User: The target is an SRPBCC family protein from Myxococcia: MEITISENFQVSADSIWNLLRDFGGLLKWNSGSIESVTVDGEGLGAVRTIGLPGGAILQEKLEAFDDSGRSFSYSFTGKLLLPFENYLATMTVIPTEEESCKVRWESTFDPGPLSEAQAKETIEGVYRSGLSDLRKAAEG

The starting binder is a nanobody: QVQLQESGGGLVQAGGSLRLSCAVSGITEIPDYEYWYRQAPGKQRELVAIIFIFGMKVYADSAKGRFTISRDNTKNTVYLQMDNLKPEDTAVYYCNAVHDNVSYWGQGTQVTVSS

Predicted starting complex, target first:
Amino acid sequence: MEITISENFQVSADSIWNLLRDFGGLLKWNSGSIESVTVDGEGLGAVRTIGLPGGAILQEKLEAFDDSGRSFSYSFTGKLLLPFENYLATMTVIPTEEESCKVRWESTFDPGPLSEAQAKETIEGVYRSGLSDLRKAAEG
Amino acid sequence: QVQLQESGGGLVQAGGSLRLSCAVSGITEIPDYEYWYRQAPGKQRELVAIIFIFGMKVYADSAKGRFTISRDNTKNTVYLQMDNLKPEDTAVYYCNAVHDNVSYWGQGTQVTVSS
Repeated sequence: MEITISENFQVSADSIWNLLRDFGGLLKWNSGSIESVTVDGEGLGAVRTIGLPGGAILQEKLEAFDDSGRSFSYSFTGKLLLPFENYLATMTVIPTEEESCKVRWESTFDPGPLSEAQAKETIEGVYRSGLSDLRKAAEG
Repeated sequence: QVQLQESGGGLVQAGGSLRLSCAVSGITEIPDYEYWYRQAPGKQRELVAIIFIFGMKVYADSAKGRFTISRDNTKNTVYLQMDNLKPEDTAVYYCNAVHDNVSYWGQGTQVTVSS
């Protein structure tokens, strides 16, 4: 199944991209839900290990990076905190005007035991929470 | 060894309430995610609710507004509060927990709602 969320931001595309392009710098913008981040490796194939409340960890692998297109893709690796298989997500920053942009967060995955409606609610909830944090970090 | 123990099922009249419990033992960690299923005789198993370790909750349409999933982390126990019960809620209710990519199931508890 496929999920896409887009939100408009009142800052330049470069301002947003400077936060997103640093794969290990997740705490700079997604701080509301995340306690720690460490990265193993550099560039494609790098794995970020994300510490969550309650002692949980989430591991994400960098699958694609396009600096000029302001886009990157990541997958889940190692321990799964969601019952989804073949998860691949892409964040893209799209300039709209000089001091505004759109951030698109999209994914493809198999919903496992969840219905498509339940899986949509789960992923959109995660993405909207993350975009809320990004707005706080970027627009202040 | 991880074990799940369900309790709180029984017979209740329509419009009544029940609270199901699922106690997790054999680990001290909070499971990565936990859910309640139900299965009525002759029906497919239905996911009722999920709670994720990061606090998000998701409900089936049949449960929204009537059922509430919650967790007591100090007791490592997940609850399903079921309000305004209907005869169509009659089923065996199962809890399931997933931790470190391993799925654990309870034995199930019967809920019967009389009209």

Where does it sit?

Expert: On the target's loop from G78 to P83 and the helix bearing Q118, E121, T122, G125 and V126. Target P113 and L114 in another loop, and strand residues L52 and A56, complete the site. Numbering is sequential along each chain, without an antibody scheme. All structures and outcomes here come from a structural model and, though likely, remain unverified predictions.

User: What does D100N do in the binder's CDR3?

Expert: It ranks about level with the start, which remains the incumbent. The salt bridge to target K79 becomes a hydrogen bond, suggesting that a neutral polar partner serves about as well.

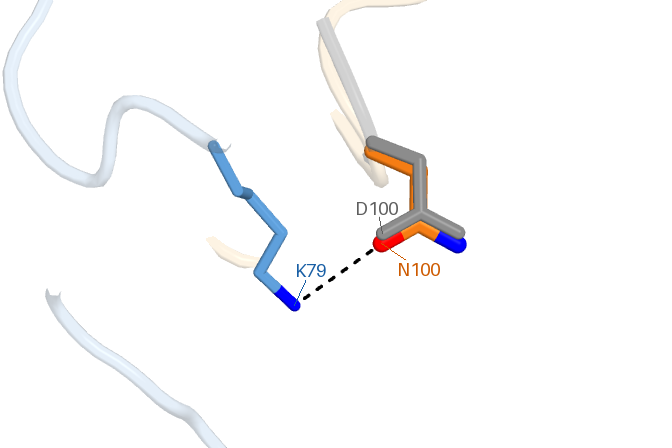
D100N beside target K79, with the old side chain gray, the new one orange and target residues blue. Here and below, any dashes link polar atoms that lie close in one sampled model; the text goes by what most predictions agree on, which may be fewer bonds.

User: And Y59R, in CDR2?

Expert: This variant ranks lower. Y59 only grazes target Q118 and E121, and with arginine the binder cannot be placed reliably. Such slight contacts don't explain the drop.

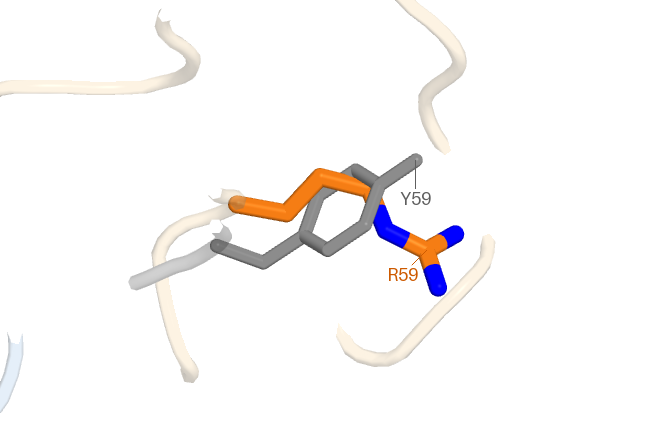
Y59R, with no target residue near enough to draw.

User: How about Y33D, in CDR1?

Expert: It ranks far lower. The tyrosine lies against target L81, L82 and P83, while the aspartate variant has no dependable placement. A short, charged side chain probably suits this hydrophobic stretch poorly.

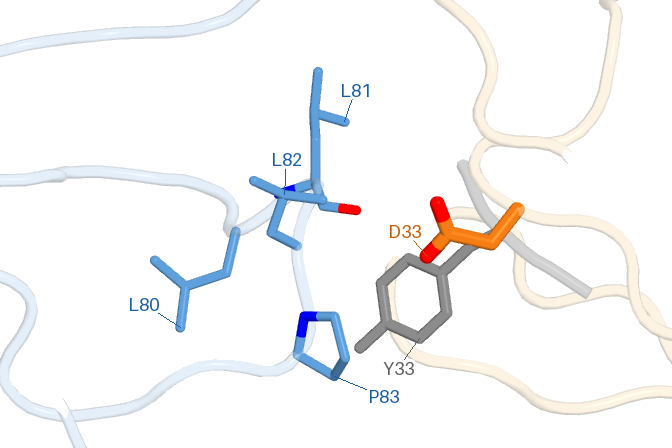
Y33D with target L80, L81, L82 and P83.

User: What happens with I53V/V58T, both in CDR2?

Expert: The pair ranks higher and becomes the incumbent. V53 keeps isoleucine's contact with target A56 and adds L81. T58 still meets target Q118, but trades contact with T122 for a hydrogen bond to E121. Elsewhere, binder K64 loses its salt bridge to E121, and binder N101 its hydrogen bond to the target's L80 backbone. The new hydroxyl may help, but neither change can be credited alone.

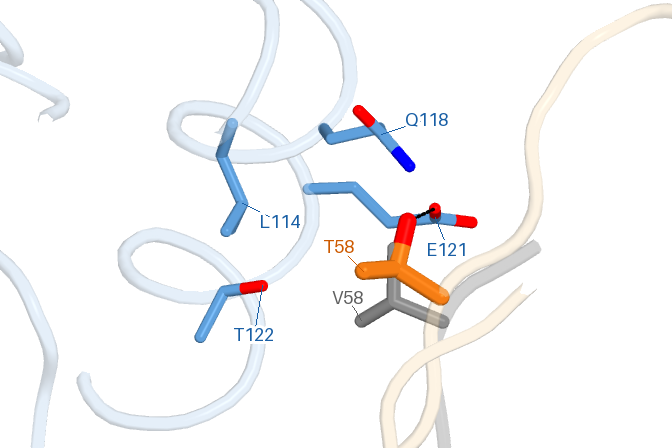
V58T with target L114, Q118, E121 and T122.

User: And T58Q/N101W on that design?

Expert: Together they rank far lower. T58 has its bond to target E121, and N101 in CDR3 just brushes target G78 and L80. The variant's position is too uncertain to read new contacts, and either larger side chain could be responsible.

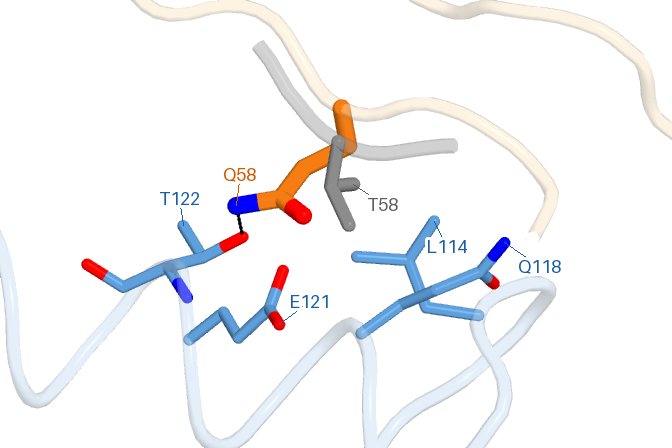
T58Q with target L114, Q118, E121 and T122.

User: What about T58S?

Expert: Serine ranks higher and is carried forward. Like threonine, it rests against target Q118 and hydrogen-bonds to E121, so the contacts don't explain the gain. Perhaps the hydroxyl fits beside the helix more easily without the methyl group.

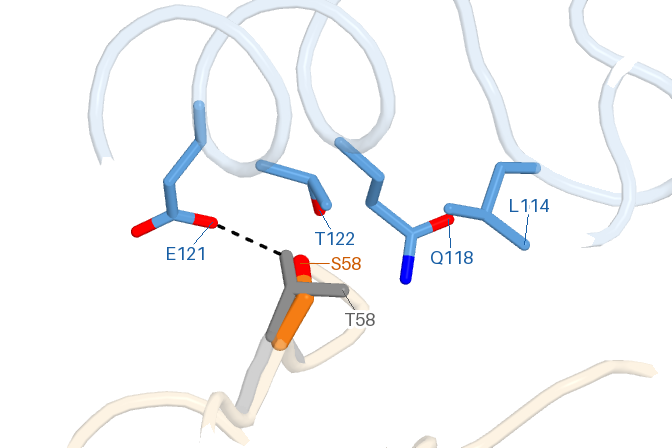
T58S with target L114, Q118, E121 and T122.

User: How does D32E/Y35F fare in CDR1?

Expert: Far lower than the incumbent. E32 preserves aspartate's salt bridge to target K79 and its contact with L81. F35 stays on target P113 but exchanges L114 for P83. These modest shifts leave the large drop unexplained, and the longer acid cannot be separated from the missing hydroxyl.

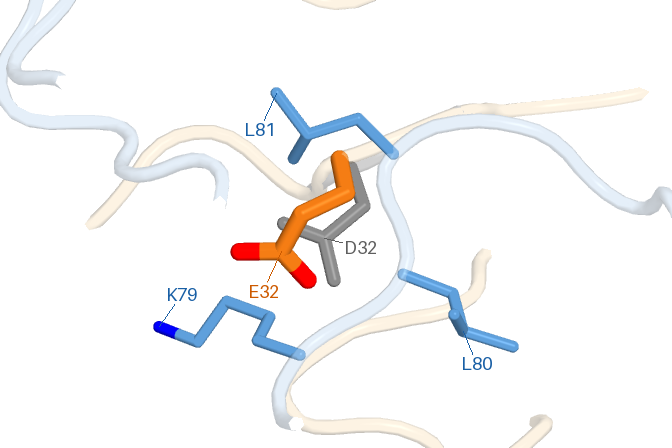
D32E with target K79, L80 and L81.

User: And M56N/S58A, in CDR2?

Expert: This variant ranks far lower. In the incumbent, M56 lies along target T122 and G125 while S58 bonds to E121; after the changes, no reliable arrangement emerges. Losing the long nonpolar chain, the hydroxyl or both may undermine the fit to the helix.

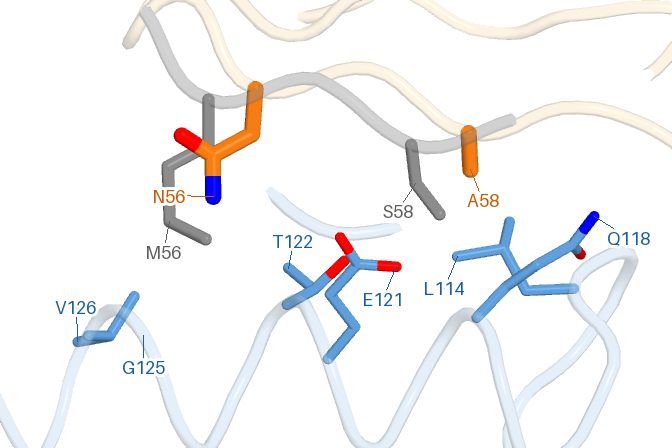
M56N/S58A with target Q118, E121, T122, G125 and V126.

User: What does Y33W do?

Expert: It ranks higher, making it the new incumbent. Tryptophan keeps tyrosine's contacts with target L81, L82 and P83 and also reaches L80, while binder framework residue L47 gains contact with target L114. The broader ring probably covers the hydrophobic loop more fully.

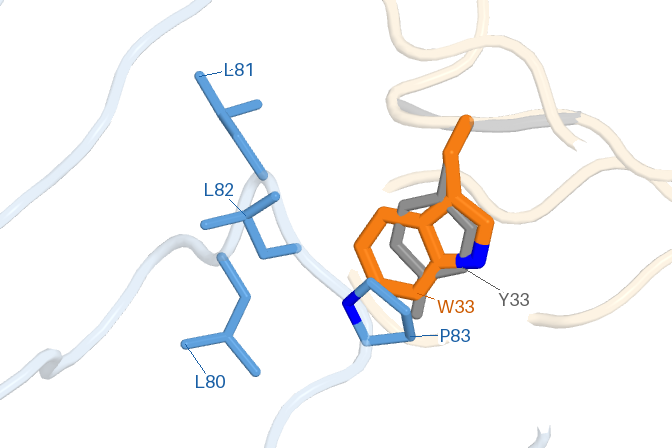
Y33W with target L80, L81, L82 and P83.

User: How about S58H?

Expert: Histidine ranks far lower. It touches target L114, Q118 and E121 and hydrogen-bonds to T122, but serine's bond to E121 is gone. Binder I50 also replaces L47 against target L114. The ring may be too bulky here, and its added contacts apparently don't compensate.

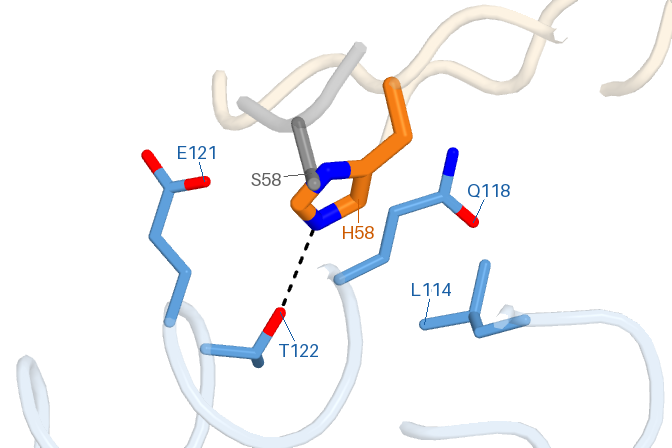
S58H with target L114, Q118, E121 and T122.

User: And W33L?

Expert: That ranks far lower. Leucine retains target L81, L82 and P83 but misses L80. Binder F54 loses target L81, although binder I50 picks up P83 and L114. Hydrophobicity alone seems insufficient at position 33, where a broad aromatic face does better.

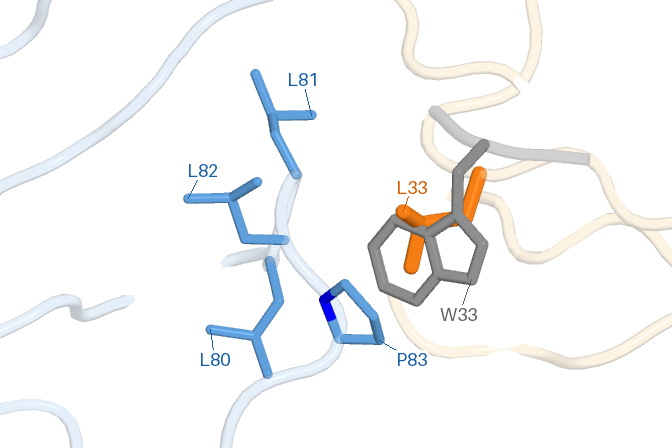
W33L with target L80, L81, L82 and P83.

User: What about F52Y, in CDR2?

Expert: Tyrosine ranks lower. The ring still sits against target L82, P83 and T122 and adds a hydrogen bond to T122, while binder I50 gains target P83 and L114. One possibility is that burying a hydroxyl in these largely nonpolar surroundings costs more than the bond returns.

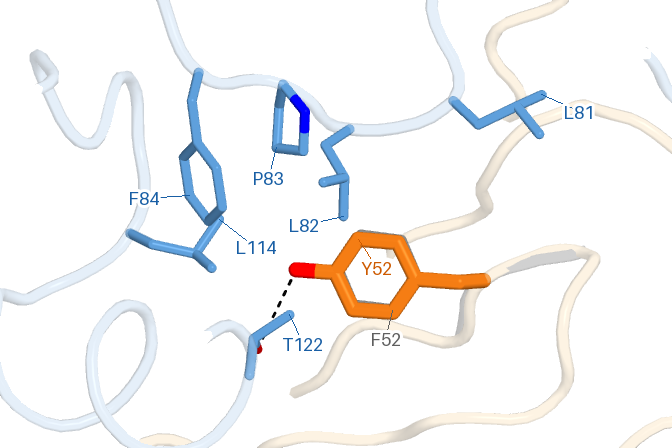
F52Y with target L81, L82, P83, F84, L114 and T122.

User: How does F54L fare in the same loop?

Expert: It ranks far lower. Phenylalanine spans target L81, L82 and V126, whereas leucine reaches only target L52. Binder V53 loses L81 and binder M56 loses G125, though binder I50 gains L114. The ring likely bridges the target's loop and helix and helps seat its neighbors.

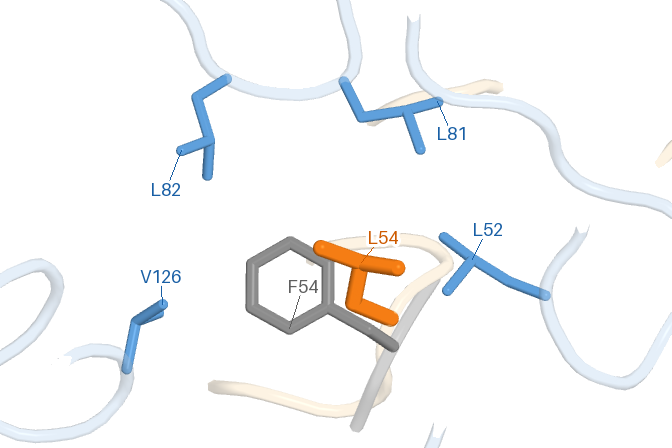
F54L with target L52, L81, L82 and V126.

User: What does Y59R do on the present incumbent?

Expert: Again it ranks lower. Both side chains merely skim target Q118, and binder I50 gains contact with target L114, so the interface offers no clear reason.

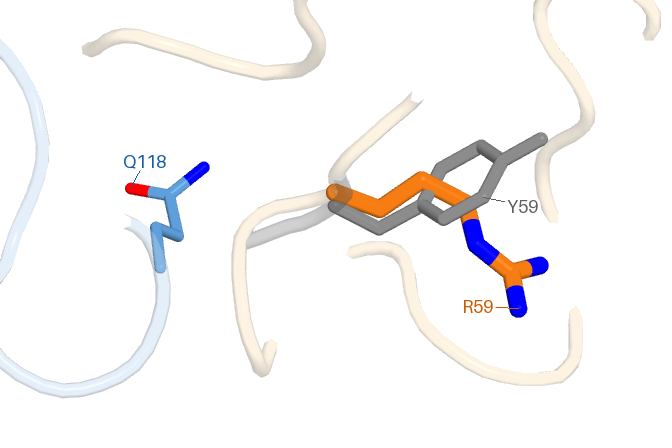
Y59R with target Q118.

User: And F52Q/Y59L?

Expert: The combination ranks far lower. F52 nestles against target L82, P83 and T122, Y59 hardly reaches Q118, and the variant cannot be positioned with confidence. Putting a polar amide in place of F52 is a plausible cause, but Y59L may contribute.

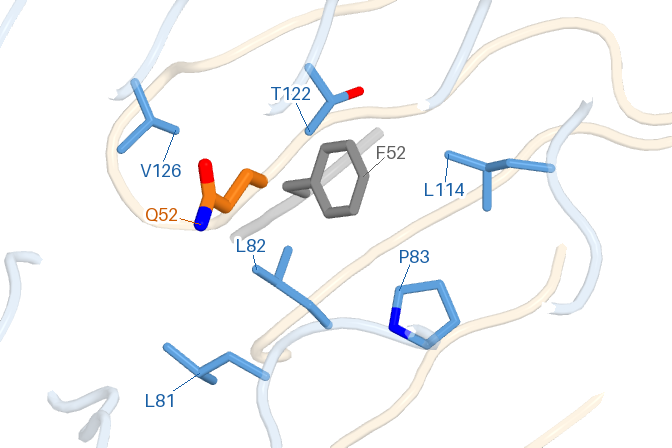
F52Q with target L81, L82, P83, L114, T122 and V126.

User: What happens with M56E?

Expert: Glutamate ranks far lower. Methionine runs along target T122, G125 and V126, and glutamate keeps only G125, while binder I50 gains target L114. This uncharged face of the helix probably prefers a nonpolar chain, and nearby target E121 may repel the acid.

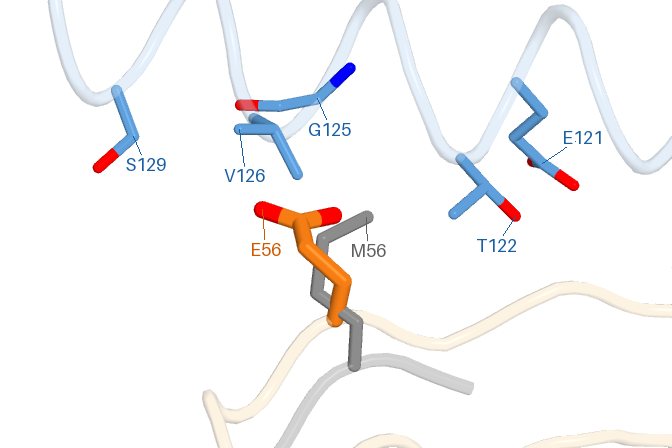
M56E with target E121, T122, G125, V126 and S129.

User: How about D32F/F52V?

Expert: This pair ranks far lower. In the incumbent, D32 touches target L81 and F52 covers L82, P83 and T122; the variant gives no trustworthy placement. Added bulk at 32, the lost ring at 52 or both could account for it.

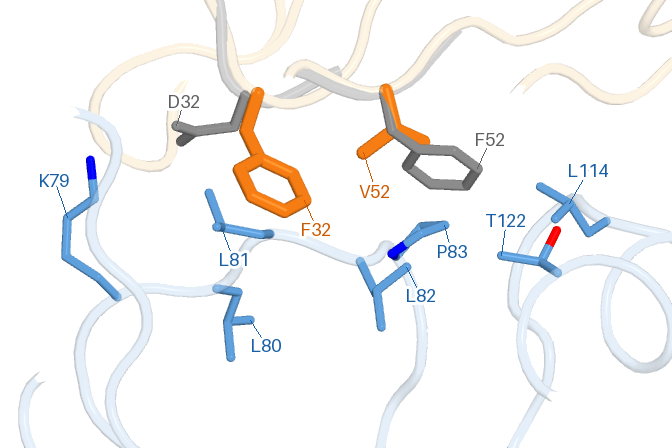
D32F/F52V laid onto the earlier design's pose, with target K79, L80, L81, L82, P83, L114 and T122.

User: Which design is best overall?

Expert: The one carrying Y33W/I53V/V58S, which ranks far higher than the start and has a confidently predicted interface.

Its sequence is: QVQLQESGGGLVQAGGSLRLSCAVSGITEIPDWEYWYRQAPGKQRELVAIIFVFGMKSYADSAKGRFTISRDNTKNTVYLQMDNLKPEDTAVYYCNAVHDNVSYWGQGTQVTVSS

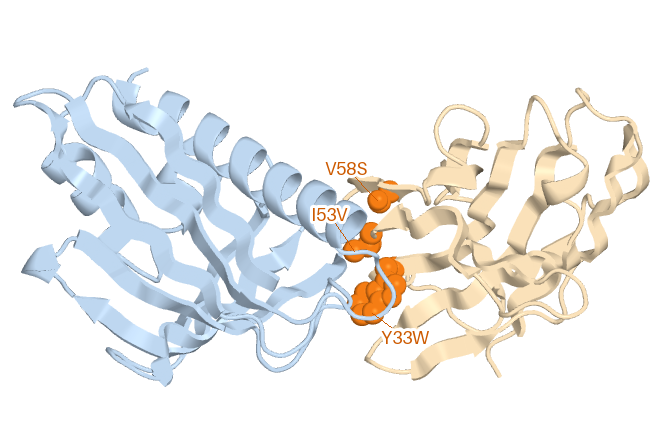
The final complex, with the target pale blue, the binder pale orange and side chains differing from the start as orange spheres.

User: What does this target want from a binder?

Expert: The predictions favor aromatic cover over the target's hydrophobic L80 to P83 stretch: tryptophan at binder position 33 and phenylalanines at 52 and 54. Against the helix, they favor nonpolar methionine at 56 and a small hydroxyl-bearing residue at 58, preferably serine, bonded to target E121. Valine fits at binder 53, though its own effect is not isolated, and aspartate or asparagine at 100 can partner target K79.

They disfavor acids at binder 33 and 56, leucine in place of the rings at 33 and 54, tyrosine at 52, histidine at 58 and arginine at 59. Extra contacts or hydrogen bonds alone don't ensure better predicted binding; size and polarity also appear to need to match the local surface.